A Nanobody Against a DinB-like Protein from Mucilaginibacter

An arginine projecting from a helix was the most distinctive residue of this site, with lysines, a glutamate, exposed aliphatic side chains and a loop tyrosine around it. The target was a DinB-like domain-containing protein from Mucilaginibacter, possibly a single domain of it, and the binder was a nanobody. Nothing was measured: every structure and every effect on binding described here was computed.

Target sequence: MNIASERRAIDEALNRYRRLIDDISDERFIQTPLNGGWSYAEVYDHVLKATLKASIALERCTNNVCPPTKDGPTLAGYYILLTGSFPPFKVKASPEMEADVKRIDKEEAKNLIVKVRKRIDGIVGTIKNAKPQWRYKHPRMGMLNAGQWLKFIRIHLQHHLKQLERIRESFNRN

Starting nanobody: QVQLVESGGGLVQVGGSLRLSCVVSGSDVRYDDVGWYRQAPGKRREMVADIDDRDRTFYAGSVKGRFTISRDNAKKTSYLQMNNVKPEDTGVYYCRLFNLDDYWGQGTQVTVSS

Modelled complex:
Amino acid sequence: MNIASERRAIDEALNRYRRLIDDISDERFIQTPLNGGWSYAEVYDHVLKATLKASIALERCTNNVCPPTKDGPTLAGYYILLTGSFPPFKVKASPEMEADVKRIDKEEAKNLIVKVRKRIDGIVGTIKNAKPQWRYKHPRMGMLNAGQWLKFIRIHLQHHLKQLERIRESFNRN
Amino acid sequence: QVQLVESGGGLVQVGGSLRLSCVVSGSDVRYDDVGWYRQAPGKRREMVADIDDRDRTFYAGSVKGRFTISRDNAKKTSYLQMNNVKPEDTGVYYCRLFNLDDYWGQGTQVTVSS
């Protein structure tokens, strides 16, 4: 696991999230695509909030409060970590996740990006001190250590950038 | 504005008990992840106990079995019950709330005397 490479990829992904906001009108940002699904605003809200929540899970892995375990990622978790991709048979978001997602405005999305950068910058340096067996449970990926949580953050950010591209394409078809 | 106020610190004898409280105030503040940290003089702040947004609890090895973290979500109040305290438990105890934003209290002193 190359922590510096993951950090750089996260920073690059965040730069792309930030630049894309400038290319979208305020009206289009909150608009539901014609074929359904999340608006840009909802994707930004989900992924940035999920990253902030993952950051606290990562931080827990850098503290000796997570009992050591030999338990690791699930099969889906290993697939995601190995390939850098979510499985093609991914089901839709849970009702709980959908109820929690909001149509934030562009200013709030920018503020969340700043919060994410600050969190990542503040915790990434502590990963080298974490024991690999110090793990925290991800609901779908299983038991992840600090480095694997950072890699998940990168993969998840990149995954949703692809989703934003699909939303853009959906508006351009009509 | 969000404020975290710790209370219940003070002097306690070795083997004794102490209960710390942390009240979170502020309108529309989500009460997600809460925890207690401590810092001894000349040492780094360390996580002592934590409750995540799914009510799972976590404890540092040095306090497991002696300390209990709990919370009252309706009152946005967390508690750290410290039993069978030891001299190494001396330090400033901070409560923390993480709900996408990261909030810390000002800390409360706990001094364990022999």

Residues were numbered sequentially along each chain, without an antibody numbering scheme. In the starting model the arginine, target R60, formed salt bridges with binder D33 and D50. Binder D53, R96 and D101 paired with target K53, E59 and K115, respectively, and binder D52 hydrogen-bonded to target Y136. The nanobody's F58 covered target V65 and Y136, while its F98 and L100 lay around target L52. Each mutant was made from the reference, the best design up to that point, and compared with it.

1. For F98L, the predicted binding verdict was unfavorable. The phenylalanine in CDR3 had spanned target L52, I56 and R119, whereas leucine reached only I56. Both side chains are hydrophobic, so the loss probably reflected size and shape: a broad ring can cover aliphatic residues and the stem of an arginine at once. The mutation was discarded.

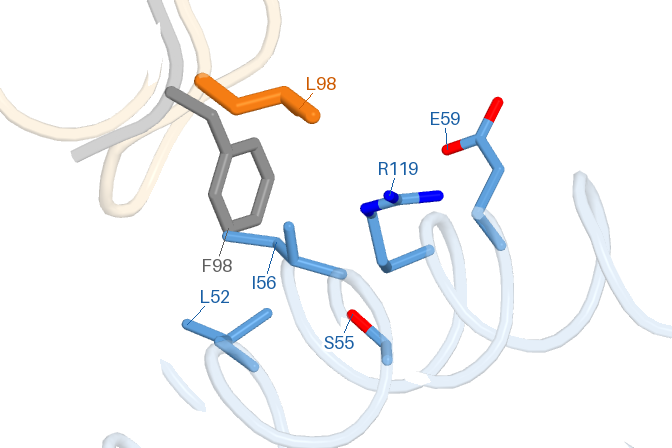
F98L beside target L52, I56 and R119, with the old side chain in gray, the new one in orange and target residues in blue. Throughout, dashed lines are the polar contacts of just the one model drawn; a bond that most other predictions lack is treated as absent in the text.

2. The combination D33E+D52S+Y59L+R96N greatly worsened predicted binding and was rejected. In the reference, D33 of CDR1 paired with target R60, D52 of CDR2 hydrogen-bonded to Y136, and Y59 of CDR2 grazed N64 and V65. R96 of CDR3 paired with target E59, although it also lay near the like charge of R119. The mutant could not be placed reliably on the target. Several polar interactions had been put at risk together, and no single mutation could be blamed.

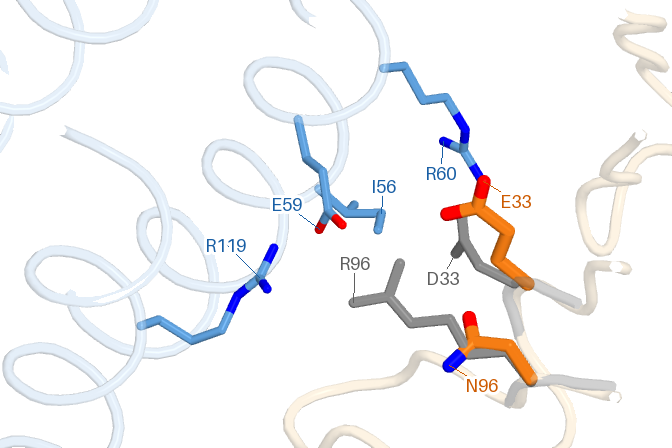
D33E and R96N near target E59, R60 and R119, with the mutant laid onto the reference pose.

3. The D102N mutant was expected to bind far less avidly than the reference. This CDR3 residue made only marginal contact with target R119, whether as aspartate or asparagine. The mutation removed a negative charge near an arginine, but there had been no salt bridge to break, and the contacts did not explain so large an effect. D102 was retained.

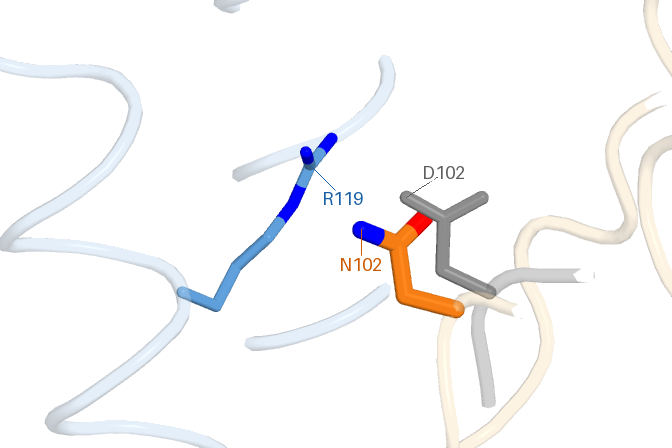
D102N beside target R119.

4. With D32S+D102L, the computed verdict was strongly unfavorable. Position 32 in CDR1 had no persistent target contact before or after. L102 settled against target R119, and framework residues Y37 and M47 gained contacts with target E59, but binder L100 lost its hold on target L52. The added contacts did not amount to a better design, and the pair was dropped.

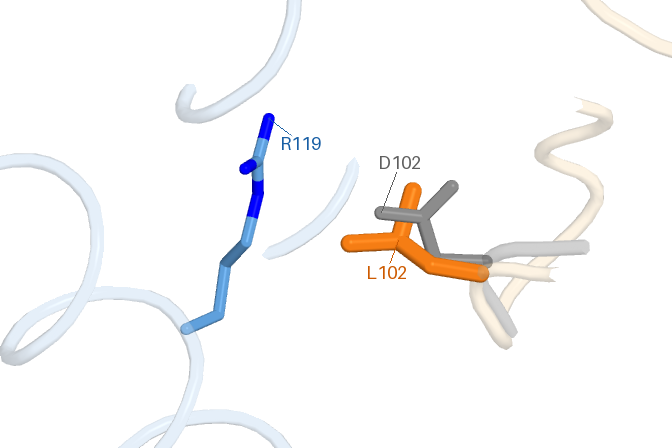
D102L beside target R119 in the double mutant.

5. D102L alone also weakened predicted binding severely and was set aside. The aspartate had only brushed target R119, yet with leucine there the model found no dependable binding position. D32S was therefore not needed to produce a large loss in this background, although the faint original contact left the cause unclear.

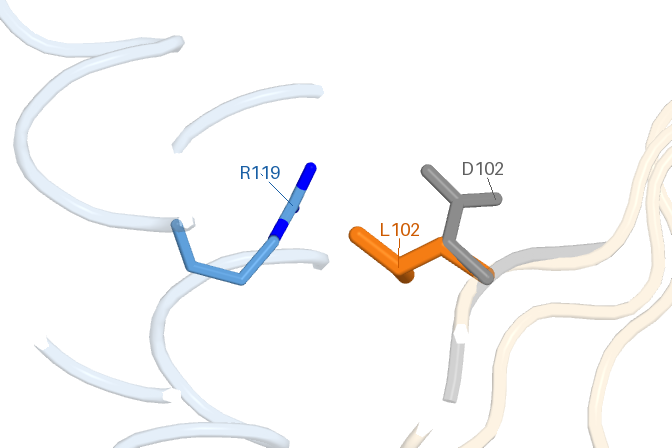
D102L near target R119, with the mutant laid onto the reference pose.

6. The D33N+F58M+L100G+D102L mutant was predicted to bind more avidly than the reference, and replaced it. N33 gave up the salt bridge to target R60 and rested against I56, while binder D52 left target Y136 to pair with R60, and binder R56 hydrogen-bonded to that arginine through a backbone group. In CDR2, the flexible M58 kept the phenylalanine's contacts with target V65 and Y136 and added R60 and C66. In CDR3, G100 surrendered the leucine's packing against target K49 and L52, L102 merely skimmed R119, and D101 lay more closely against K115. No mutation could be credited separately, but D102L, so damaging alone, was evidently tolerated in this company.

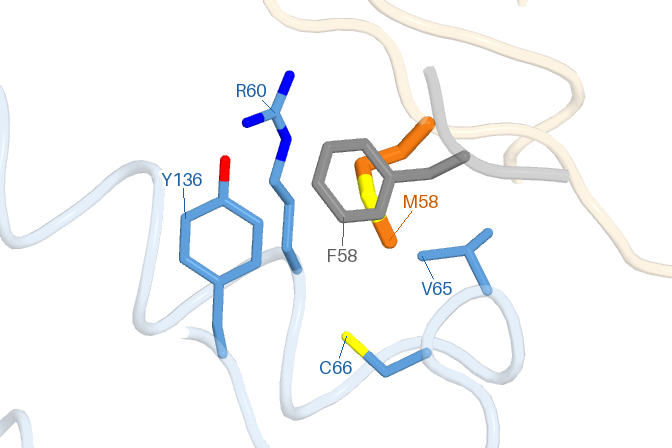
F58M among target R60, V65, C66 and Y136.

7. For F98L in the new background, the predicted verdict was strongly unfavorable. The ring had still covered target L52, I56 and R119, and with leucine the nanobody could no longer be positioned with confidence. Together with mutant 1, this suggested that the helical patch needed a broad hydrophobic side chain. F98 stayed.

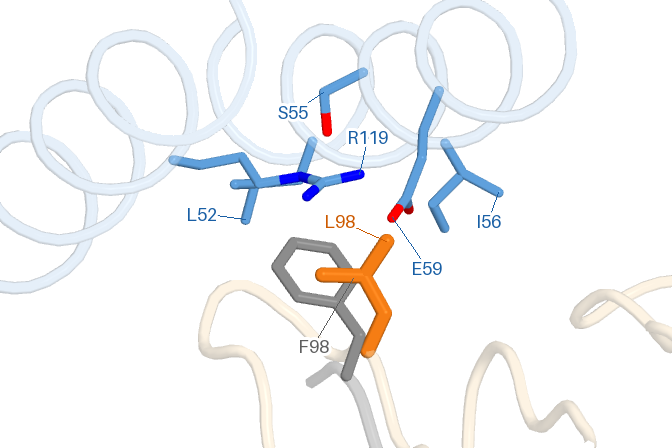
F98L beside target L52, I56 and R119.

8. D52S sharply reduced predicted binding and was rejected. In this reference the CDR2 aspartate formed a salt bridge with target R60, which the shorter, neutral serine scarcely reached. With position 33 already uncharged, the mutation probably left the arginine short of carboxylate partners.

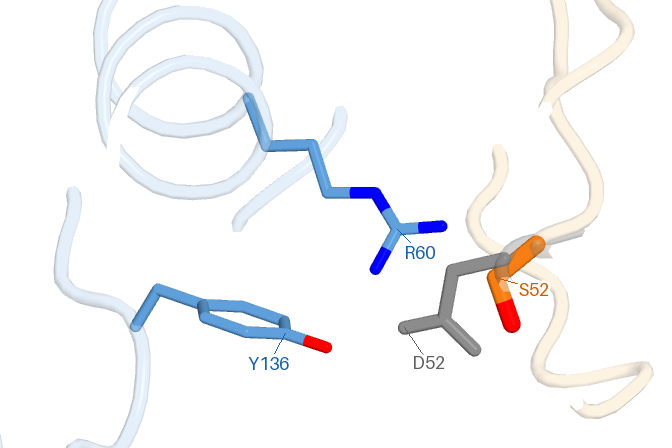
D52S near target R60 and Y136.

9. The D32S mutant was expected to bind about as well as the reference. The aspartate had just grazed target I56, and serine made no lasting contact. This CDR1 side chain appeared to contribute little here, and the mutation was not carried forward.

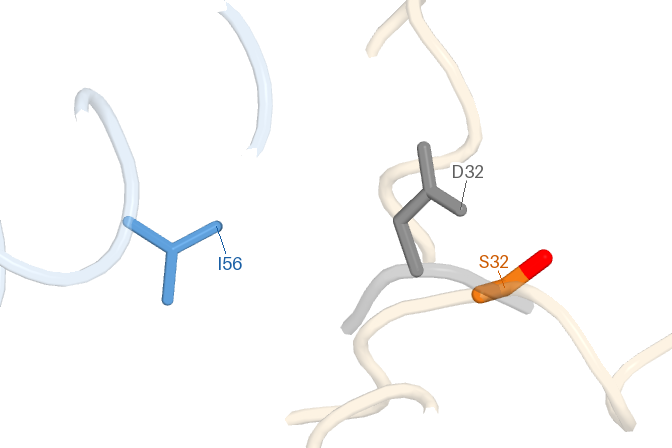
D32S near target I56.

10. For R56L, the modelled binding verdict was unfavorable. The CDR2 arginine had made a backbone hydrogen bond with target R60, whereas leucine had no consistent partner on the target. A hydrophobic side chain that found nothing to cover may have suited this position poorly, or may have shifted the loop. The reference was unchanged.

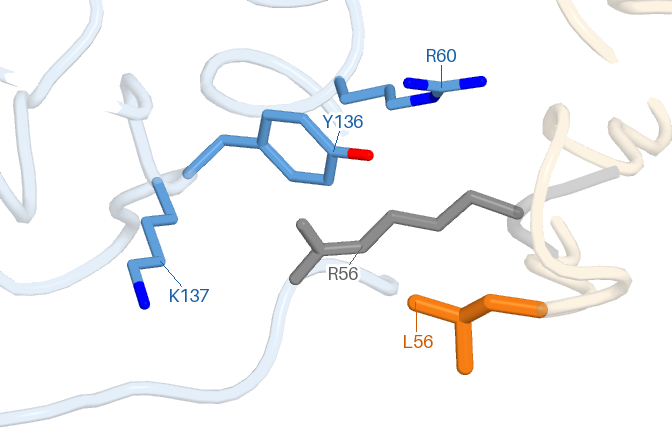
R56L near target R60, Y136 and K137.

11. N99S caused a large fall in predicted binding and was discarded. Neither asparagine nor serine at this CDR3 position stayed in contact with the target, so the interface offered no explanation. The asparagine may have helped to shape the loop that presented neighboring F98, but that remained conjecture.

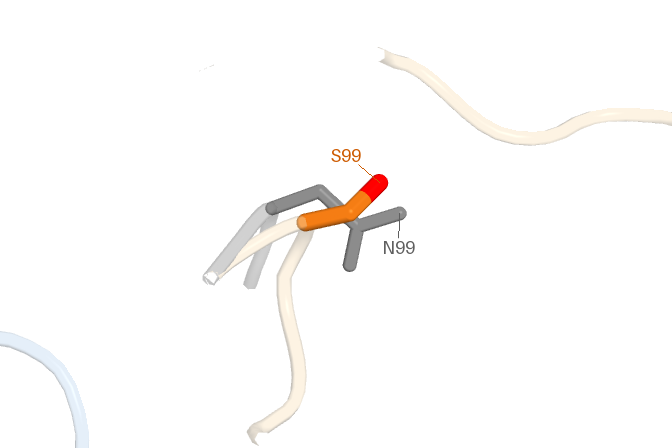
N99S, with the previous binder laid onto the new pose and no target residue close enough to be drawn.

12. The I51R mutant was predicted to bind less avidly than the reference and was not kept. Both residues at this CDR2 position touched target R60 only lightly, so the contacts revealed little. An added positive charge between binder D50 and D52 could have weakened their attraction for R60, or the loss of isoleucine could have disturbed the nanobody's own packing.

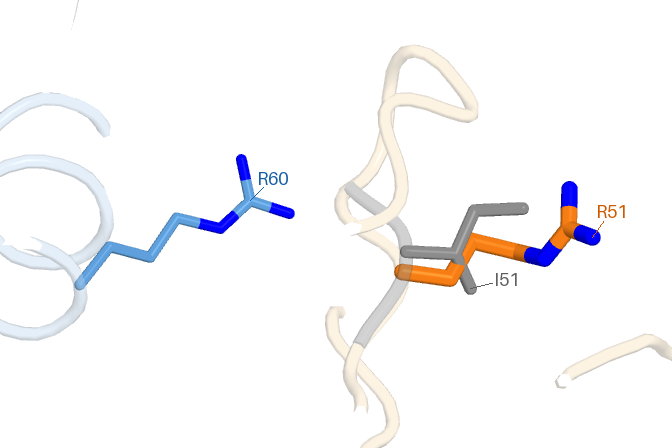
I51R near target R60.

13. With Y31N+N33D, the predicted verdict was favorable, and the mutant became the reference. Position 31 in CDR1 remained out of steady contact, while the restored D33 exchanged packing against target I56 for the original salt bridge with R60. The pose shifted: binder D52 returned from R60 to its hydrogen bond with target Y136, and binder Y37 and M47 gained packing against target E59 and R60, respectively. Binder R56 lost its backbone hydrogen bond with R60, and M58 drew away from target C66. The renewed ion pair was a plausible source of the gain, but its effect was not separated from that of Y31N.

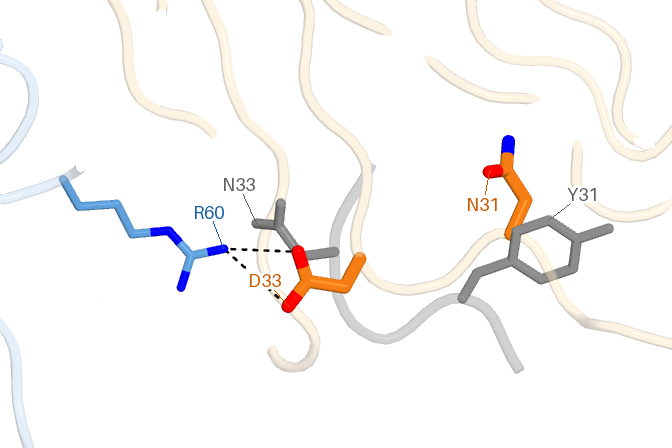
N33D and Y31N with target R60, the previous binder laid onto the new pose.

14. M58G+G100E greatly impaired predicted binding and was rejected. M58 had lain across target R60, V65 and Y136, while G100 had only skirted target K49. No trustworthy pose emerged for the mutant. Glycine at 58 removed a side chain that spanned helix and loops, and glutamate at 100 added bulk and charge to CDR3; either could have been responsible.

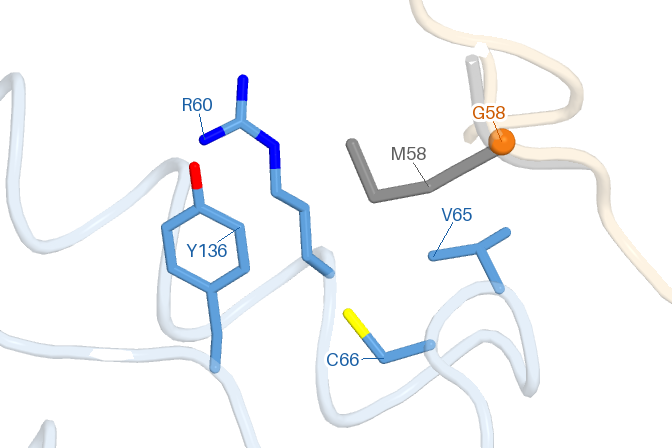
M58G near target R60, V65, C66 and Y136, with the mutant laid onto the reference pose.

15. The R56Q mutant was expected to bind more avidly than the reference, and took its place. The arginine had by then been hydrogen-bonded to target Y136, whereas glutamine only brushed P67, so the direct contacts did not account for the gain. Removing a positive charge near a basic site might have helped. Leucine had also removed it in mutant 10 and fared worse, however, so the polarity of glutamine or the altered background presumably mattered too.

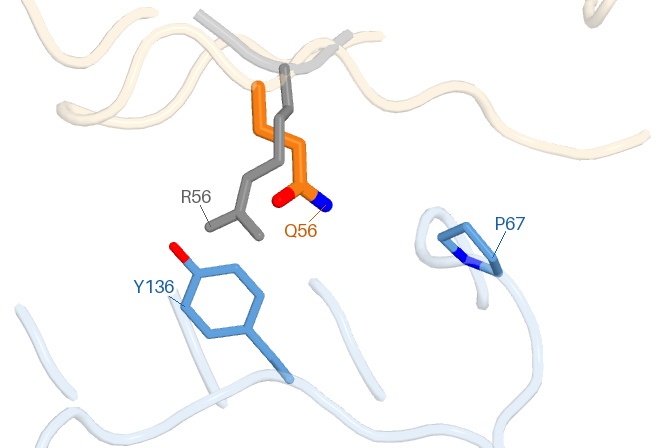
R56Q near target P67 and Y136.

16. For Y59H, the predicted verdict was neutral. Y59 in CDR2 had formed a main-chain hydrogen bond with target V65, whereas histidine made only light contact with N64 and V65. Elsewhere, binder K64 gained a hydrogen bond to the backbone of target N64, and binder R44 lost one to the backbone of target G122. These changes may have offset one another, and Y59 was retained.

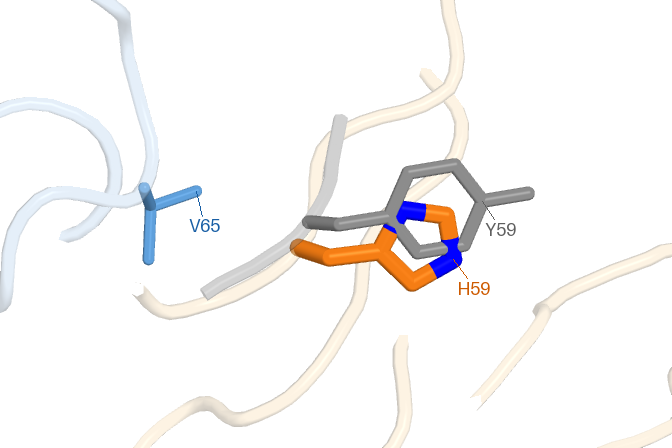
Y59H beside target V65.

Mutant 15 was the best design overall, with a confidently modelled interface and predicted binding far better than at the start. It carried Y31N+R56Q+F58M+L100G+D102L, position 33 having returned to aspartate.

Final nanobody: QVQLVESGGGLVQVGGSLRLSCVVSGSDVRNDDVGWYRQAPGKRREMVADIDDRDQTMYAGSVKGRFTISRDNAKKTSYLQMNNVKPEDTGVYYCRLFNGDLYWGQGTQVTVSS

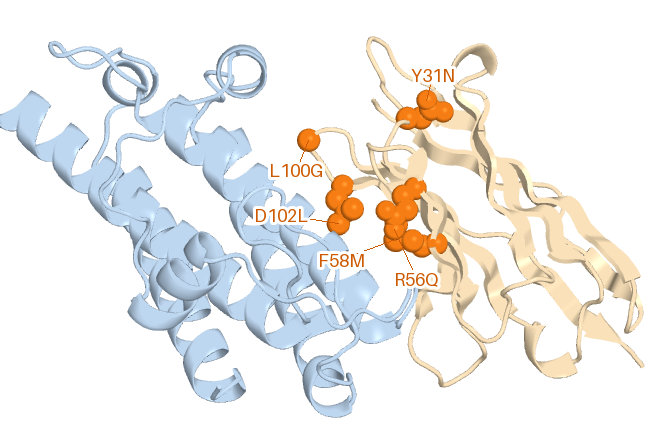
The final complex, with the target in pale blue, the binder in pale orange and side chains that differ from the start as orange spheres.

The predictions favored a binder that met this basic site with carboxylates: D33 and D50 at target R60, D53 at K53 and D101 at K115, although the last three were never varied. Binder D52, which served either target R60 or Y136 according to the pose, fared much better as aspartate than as serine. The helical patch around target L52 and I56 favored an aromatic ring at binder position 98, joined in the final model by L102. A long, flexible hydrophobic residue at 58 suited target R60, V65, C66 and Y136, and neutral, polar glutamine was preferred to arginine at 56. The framework completed the interface, with Y37 and M47 at target E59 and R44 at G122 and T126.

The models argued against leucine at binder positions 98 and 56, arginine at 51, serine at 99, and glycine at 58 combined with glutamate at 100. They also disfavored replacing D102 on its own in the starting design: leucine there appeared in an improved mutant only when positions 33, 58 and 100 changed with it.